The binder covered the exposed edge of a β-sheet, and the face beside it, on the C-terminal domain of the Acetobacter septum formation inhibitor MinC.

Target sequence: MASGAEVSAGGSIHIYGPLRGRAIAGIGGNADARIFTRALEAELVAIDGFYATAEEMDAEHTSKPAQVALSGETLTFLPLA

Starting minibinder, 78 residues: SIYFPDYDVVYFGDISKKERKKILKIVKRVFKELGIKKYYVYERDDGTIELYVGFKTDKIDLEELFNYLLDELEKELN

In silico complex, binder last:
Amino acid sequence: MASGAEVSAGGSIHIYGPLRGRAIAGIGGNADARIFTRALEAELVAIDGFYATAEEMDAEHTSKPAQVALSGETLTFLPLA
Amino acid sequence: SIYFPDYDVVYFGDISKKERKKILKIVKRVFKELGIKKYYVYERDDGTIELYVGFKTDKIDLEELFNYLLDELEKELN
């Protein structure tokens, strides 16, 4: 997904390849939504209105396969393993 | 992007015209095999594909579905 591009969903978002733009999941109050990518290089990710920008993302997961989940009010970043 | 409150989305970017045609055929075949009928496919002007699948539809785990679909795509695109 190219820089400057945006995708949104009420549910989860599954990016085939790198995520370089913005992914906005869980619109309408779905806190269980997740975002999956093969390379986390996002400008912004959001779930249920809680978001993180590139500056707020864990460097440990940058440019790596990752899933994004909402825990409480904080986005967490997990490996795809 | 199209907002669907009860749908997951699969996003395919940076794909050739030939790859788009193959992806559409594979999605159709796989979803028919699994009995999935509630889905929408949108081709954007820049050539990306957005596939929307209703979650909780047909009692299938959507994560397992997408893993299977991605495996089938890898077999045909490589």
């Amino acid at each position: 997904m190219a820089s400057g591009a945006e995708v949104s969903a009420g549910g989860s978002i599954h990016i085939y390849g790198p995520l370089r733009g913005r992914a906005i999941a869980g619109i309408g109050g779905n806190a269980d939504a997740r975002i999956f990518t093969r390379a986390l290089e996002a400008e912004l990710v959001a779930i249920d209105g809680f978001y993180a920008t590139a500056e707020e993302m864990d460097a440990e997961h940058t440019s790596k396969p990752a899933q994004v989940a909402l825990s409480g009010e904080t986005l967490t970043f997990l490996p795809l393993a | 992007s199209i907002y669907f409150p009860d749908y997951d989305v699969v996003y395919f970017g940076d794909i050739s015209k030939k790859e788009r045609k193959k992806i559409l055929k594979i999605v159709k075949r796989v979803f028919k095999e699994l009995g999935i009928k509630k889905y929408y496919v949108y081709e954007r002007d820049d050539g990306t594909i957005e596939l929307y699948v209703g979650f909780k539809t047909d009692k299938i785990d959507l994560e397992e579905l997408f893993n299977y679909l991605l495996d089938e795509l890898e077999k045909e695109l490589n």

The binder's second strand paired with the target's backbone from Ser12 to Tyr16, while its first strand ran past target Val7 and Gly10. From its second helix, Phe66 and Leu70 reached target His14 and Tyr16. Each variant was compared with its parent, the best design up to that point. All structures and binding outcomes here were computed, and none was measured.

## Variant 1: L69T+D71E

With L69T+D71E, recognition of the target was predicted to improve. Neither helical position had made a steady contact, but Thr69 now lay against target Tyr16, while Glu71 stayed unengaged. Elsewhere, binder Leu62 reached target Phe36 and binder Glu63 hydrogen-bonded to target Gln67, suggesting a better-seated helix. Both changes were carried forward.

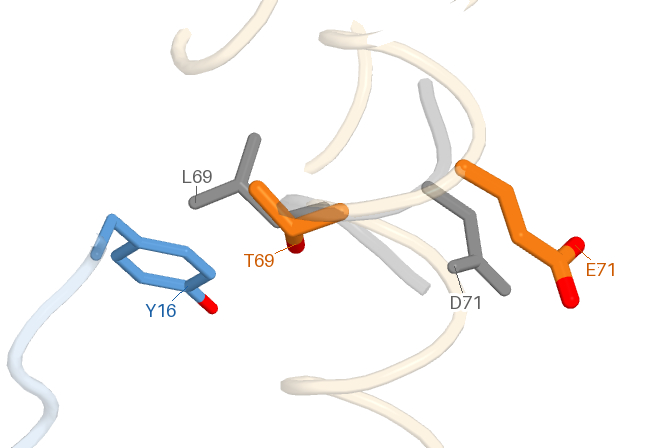
L69T+D71E near target Tyr16, with the old binder laid onto the new pose, old side chains gray, new ones orange and target residues blue. Each close-up shows one of several predicted models, with close polar atoms joined by dashes; the text counts only contacts that most of the models share.

## Variant 2: F4R+Y11W+E50D+L70I

The next set, F4R+Y11W+E50D+L70I, gave a looser predicted binder than the parent. Trp11 kept the tyrosine's contacts with target Met1, Val7 and Ile15 but lost its backbone hydrogen bond to target Tyr16, so the larger ring may have disturbed the strand pairing. Asp50 lost a faint contact with target Val7, while Arg4 and Ile70 behaved like their predecessors.

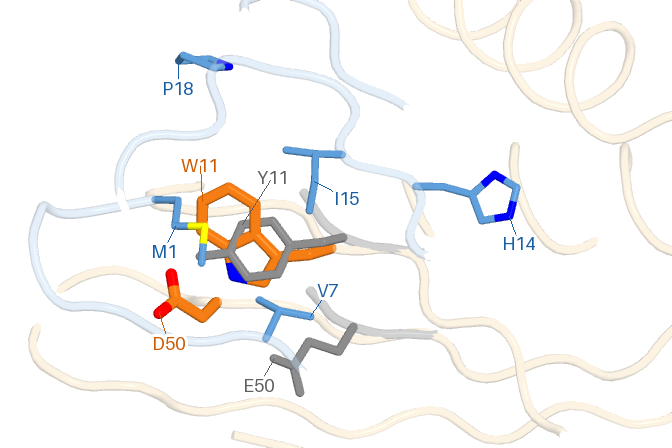
Y11W+E50D with target Met1, Val7, His14, Ile15 and Pro18.

## Variant 3: V10Q+F12L+L65V+E74D

The V10Q+F12L+L65V+E74D variant's predicted affinity decreased. The binder shifted: Gln10 faced target Met1, Val7 and Ile15 instead of His14 and Tyr16, and Leu12 left target Tyr16 for Met1. Hydrogen bonds to the target's Gly11–Ser12 loop disappeared, as if the strand had slipped. Val65 touched target His14, and Asp74 preserved a salt bridge to target Arg38.

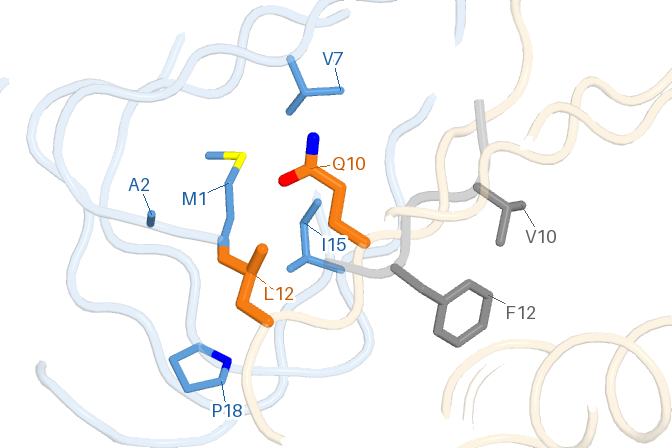
V10Q+F12L with target Met1, Val7 and Ile15, the old binder laid onto the new pose.

## Variant 4: Y11R+F12E+E63D+T69A

Once Y11R+F12E+E63D+T69A was introduced, predicted recognition deteriorated sharply. The complex could not be modelled reliably, so the new contacts were unknown. Charged residues had replaced aromatic rings that covered target Val7, Ile15 and Tyr16, a plausible penalty on such a surface. The helix side chains facing target Gln67 and Tyr16 had also been shortened.

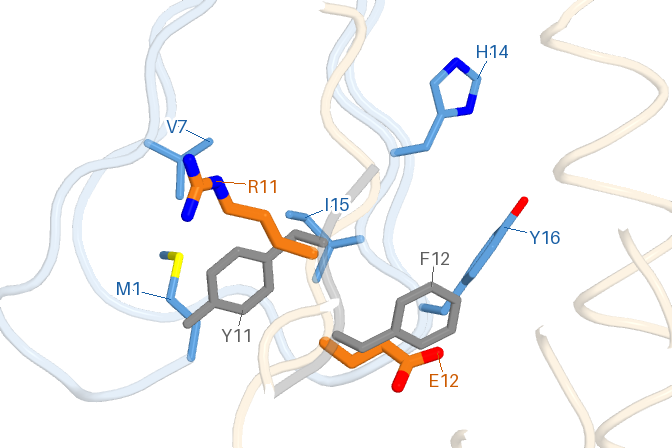
Y11R+F12E with target Met1, Val7, His14, Ile15 and Tyr16.

## Variant 5: F4Y+Y11F

The pair F4Y+Y11F produced a much looser binder in the prediction. Phe11 retained the backbone pairing but, lacking the hydroxyl, no longer reached target Met1. Tyr4 lost a marginal contact with target Gly10, and binder Asp8 let go of target His14. These modest losses did not fully explain so large a drop.

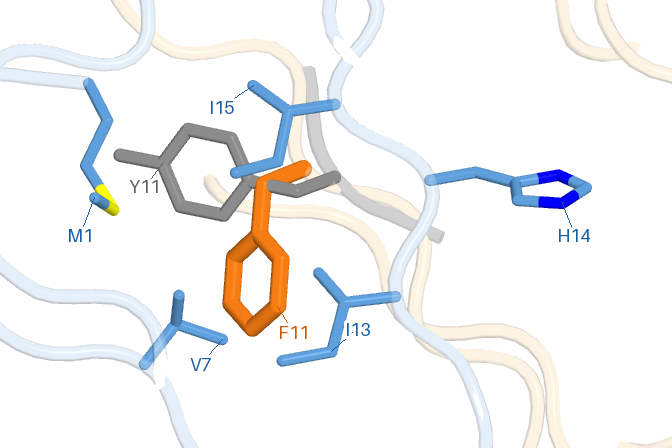
Y11F with target Met1, Val7, Ile13, His14 and Ile15.

## Variant 6: V10H

The V10H variant's computed affinity increased greatly. Valine, on the second strand, had simply rested against target His14 and Tyr16. Histidine kept those contacts and added a hydrogen bond to that tyrosine, although binder Asp8 again released target His14. A ring that can both pack and hydrogen-bond probably suited these polar aromatic neighbours. This variant became the parent.

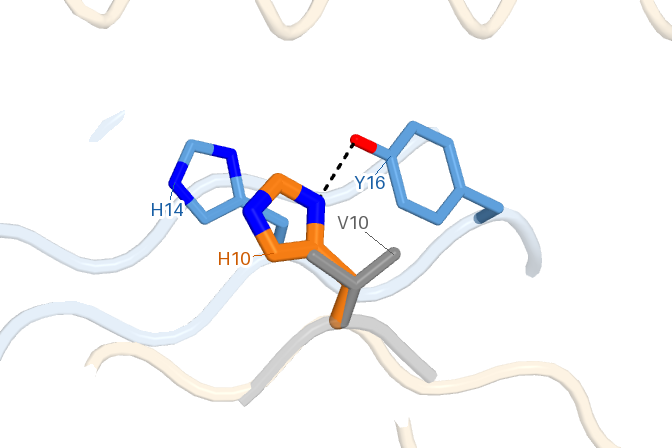
V10H with target His14 and Tyr16.

## Variant 7: I2V+Y7S

With I2V+Y7S in place, recognition was expected to continue essentially unaltered. Position 2 made no steady contact with either side chain. Loop position 7 bonded to target Gly11 through its backbone, which serine could do as well as tyrosine. The parent was retained.

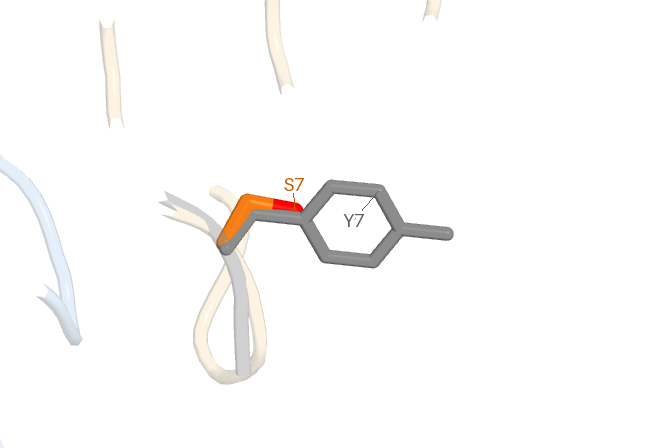
Y7S, with no target residue close enough to be drawn.

## Variant 8: F12H

Evaluated alone, F12H gave a far looser predicted binder. Phe12 had leaned on target Tyr16, whereas His12 made backbone bonds to target His14 and Tyr16, the usual partners of binder Tyr11. Binder Asp8 also lost target Ser12. The more polar ring apparently failed to hold the strand in register.

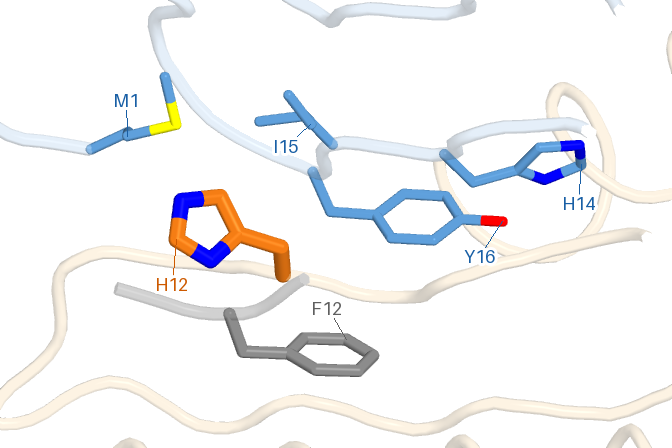
F12H with target Met1, His14, Ile15 and Tyr16.

## Variant 9: I2V+Y7S+D8H+R20A

Predicted affinity increased in the I2V+Y7S+D8H+R20A variant. The first strand now paired more fully with the target, Val2 bonding to the backbone of target Glu6 and Ser8, and Phe4 to that of Ser8. His8 kept the aspartate's contacts with target Gly11 and Ser12, and Ala20, in the first helix, made none. Since I2V+Y7S alone had been neutral, the gain presumably required D8H, R20A or both. All four changes were kept.

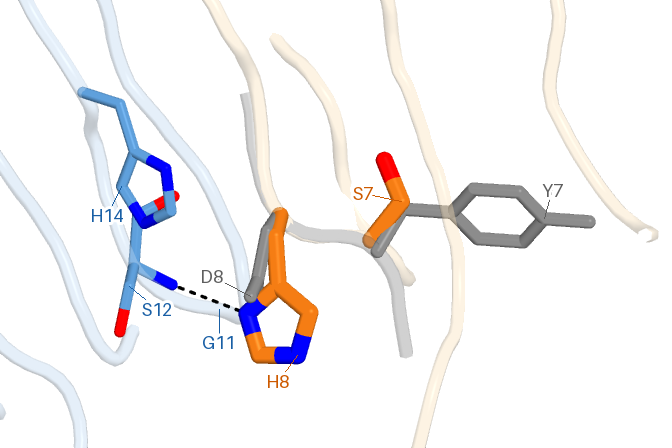
D8H+Y7S with target Gly11, Ser12 and His14.

## Variant 10: Y3I+F12S+L62V+L73Y

On introducing Y3I+F12S+L62V+L73Y, modelled recognition deteriorated markedly. Ser12 and Tyr73 both lost the contact with target Tyr16, and Ile3 kept target Ile27 but not Ser8 or Ala9. Val62 still met target Phe36, but binder His10 lost a hydrogen bond it made to target His14 in the parent. Uncovering the target's tyrosine was one likely cost.

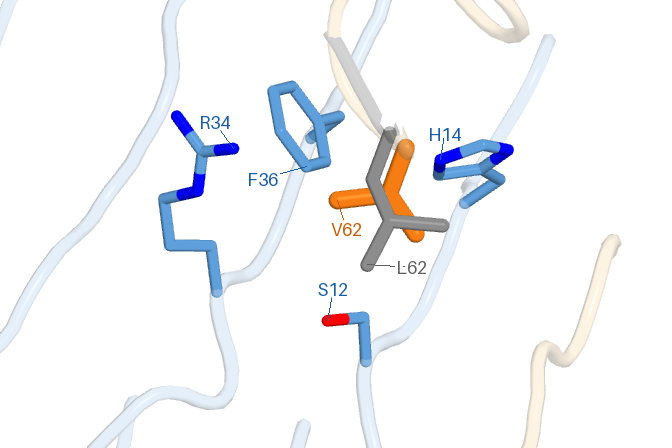
L62V with target Ser12, His14, Arg34 and Phe36.

## Variant 11: Y3D+L65Y

The combination Y3D+L65Y was predicted to bind more loosely than the parent. Asp3 hydrogen-bonded to target Ser8 but gave up the ring's contacts with target Ala9 and Ile27. On the helix, Tyr65 met target His14 more fully than leucine had. The lost nonpolar contact may have outweighed both gains.

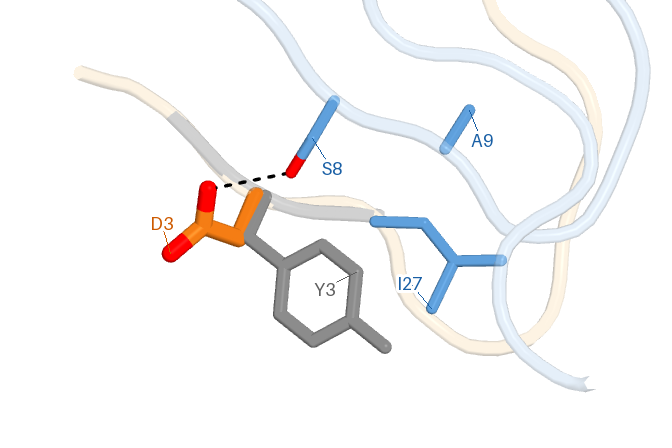
Y3D with target Ser8, Ala9 and Ile27.

## Variant 12: D61Y

The D61Y variant's predicted affinity fell steeply. Asp61, in the loop before the second helix, had only grazed target Arg34, and tyrosine found no steady partner. Farther away, binder Val2 lost its backbone bonds to target Glu6 and Ser8. Removing a negative charge near the arginine may have mattered, but the contacts did not explain this distant effect.

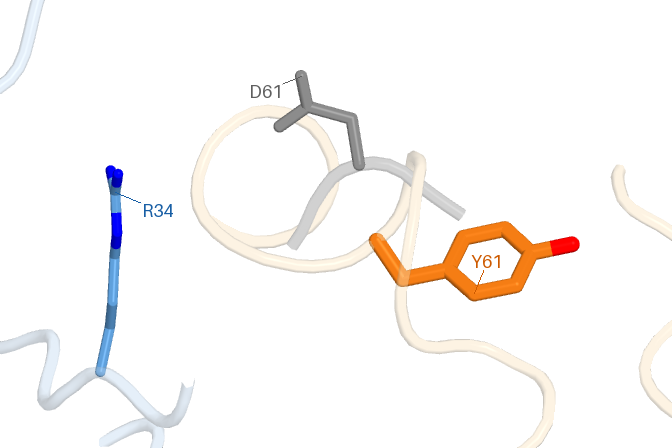
D61Y with target Arg34.

## Variant 13: F4T+V9N+H10S+F66W

With F4T+V9N+H10S+F66W, predicted recognition stayed about the same. Thr4 and Asn9 preserved the backbone pairing, while Ser10 lost the histidine's hydrogen bonds. Trp66 covered the same patch as phenylalanine and extended to target Arg38, and binder Asp61 formed a salt bridge with target Arg34. Gains and losses may have cancelled, and the parent was retained.

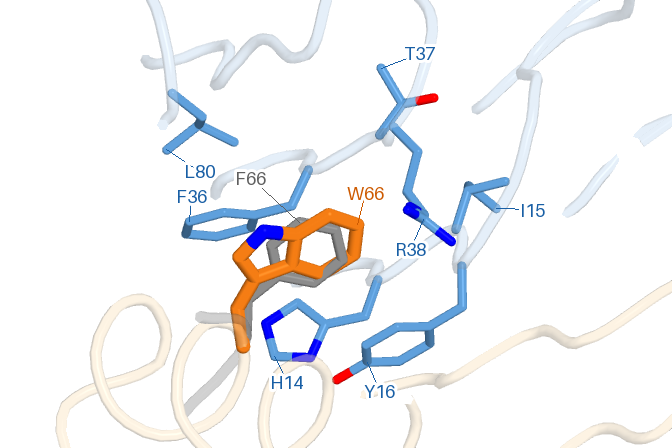
F66W with target His14, Ile15, Tyr16, Phe36, Thr37, Arg38 and Leu80.

## Variant 14: S1E+F4L+F66Y+E74Q

The set S1E+F4L+F66Y+E74Q yielded a looser binder by prediction. Glu1 and Leu4 made backbone bonds to the target, and Tyr66 added a hydrogen bond to the backbone of target Ile15. Uncharged Gln74, however, lost the salt bridge to target Arg38. That was a plausible cause, as was Leu4's loss of contact with target Ala9.

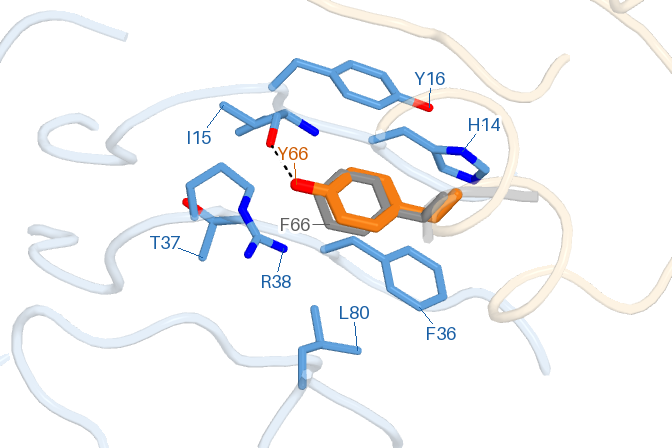
F66Y with target His14, Ile15, Tyr16, Phe36, Thr37, Arg38 and Leu80.

## Variant 15: H10T

The H10T variant's computed affinity decreased greatly. Threonine still touched target His14 and Tyr16 but hydrogen-bonded to neither, probably because it was too short. Serine had also lacked these bonds in variant 13 without a net penalty, but there the accompanying changes could have compensated.

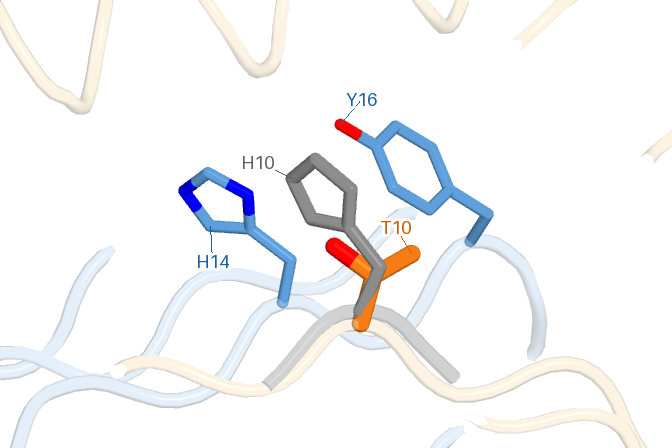
H10T with target His14 and Tyr16.

## Variant 16: P5Q+H8A+V9L+L73V

When P5Q+H8A+V9L+L73V was made, predicted recognition deteriorated severely. Ala8 lost the contact with target Gly11 and the hydrogen bond to target Ser12. Leu9 met target Val7 instead of Ile13, and the shorter Val73 no longer reached target Tyr16. Gln5, like proline, merely brushed target Gly10. Several losses may have added up.

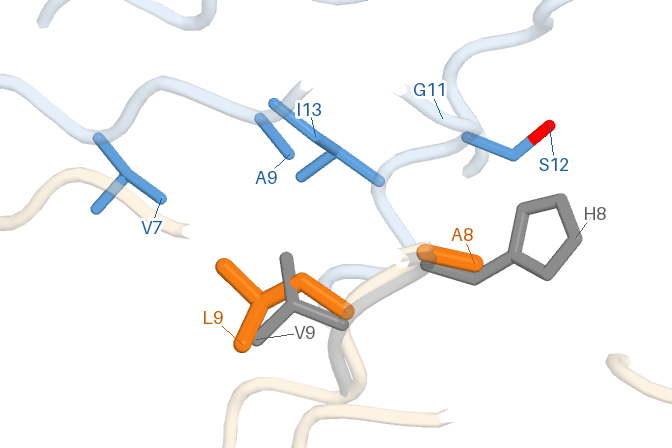
V9L+H8A with target Val7, Ala9, Gly11, Ser12 and Ile13.

## Variant 17: V2N+L62K

The pair V2N+L62K was modelled to bind about as tightly as the parent. Asn2 still hydrogen-bonded to the backbone of target Glu6 and Ser8. Lys62 traded target His14 for Arg34 but stayed against target Phe36, presumably through its aliphatic stem. Neither change was kept.

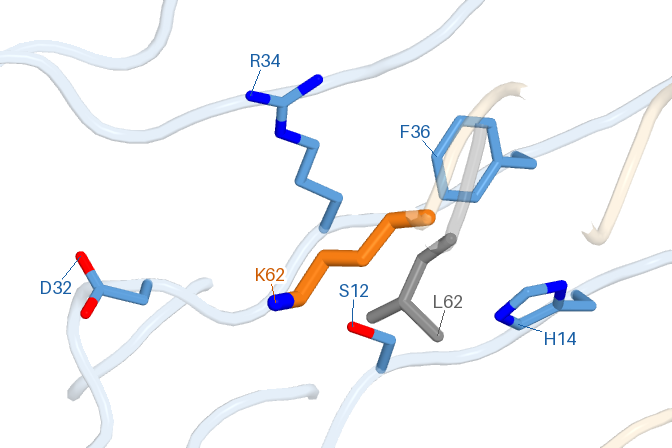
L62K with target Ser12, His14, Asp32, Arg34 and Phe36.

## The final design

The best design was variant 9, carrying I2V+Y7S+D8H+V10H+R20A+L69T+D71E. Its interface was modelled with confidence, and it was predicted to bind far better than the starting design.

Final sequence: SVYFPDSHVHYFGDISKKEAKKILKIVKRVFKELGIKKYYVYERDDGTIELYVGFKTDKIDLEELFNYTLEELEKELN

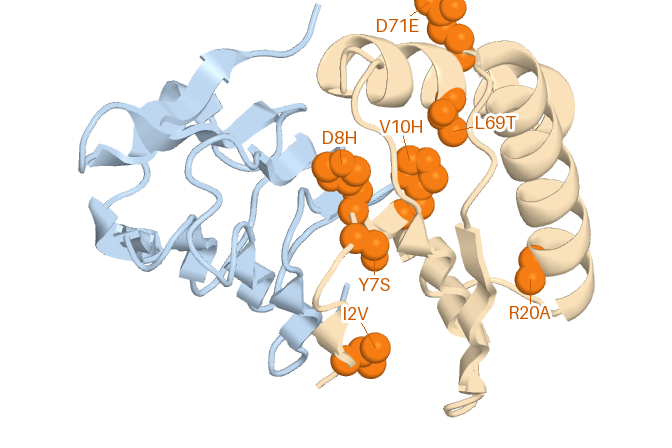
The whole final complex, with the target pale blue, the binder pale orange and the side chains that differ from the start as orange spheres.

The predictions favored a binder whose first two strands paired with the target's backbone from Glu6 to Tyr16. Binder positions 2, 4, 7 and 9 worked largely through backbone bonds and accepted other side chains in some combinations. The clearest preferences were histidine at binder position 10, hydrogen-bonding to target His14 and Tyr16, and phenylalanine at 12, against target Tyr16. Less directly, the predictions favored tyrosine at 11 over target Met1, Val7 and Ile15, tyrosine at 3 beside target Ala9 and Ile27, and histidine at 8 by the target's loop.

On the binder's helix, the favored arrangement was an aromatic ring at 66 among target His14, Tyr16 and Phe36, with Thr69, Leu70 and Leu73 around target Tyr16 and an acid at 74 facing target Arg38. The changes to avoid, by these predictions, were threonine at 10, replacement of the rings at 3, 11 or 12, tyrosine in place of Asp61, and combinations that uncovered target Tyr16 or pulled the strands out of register.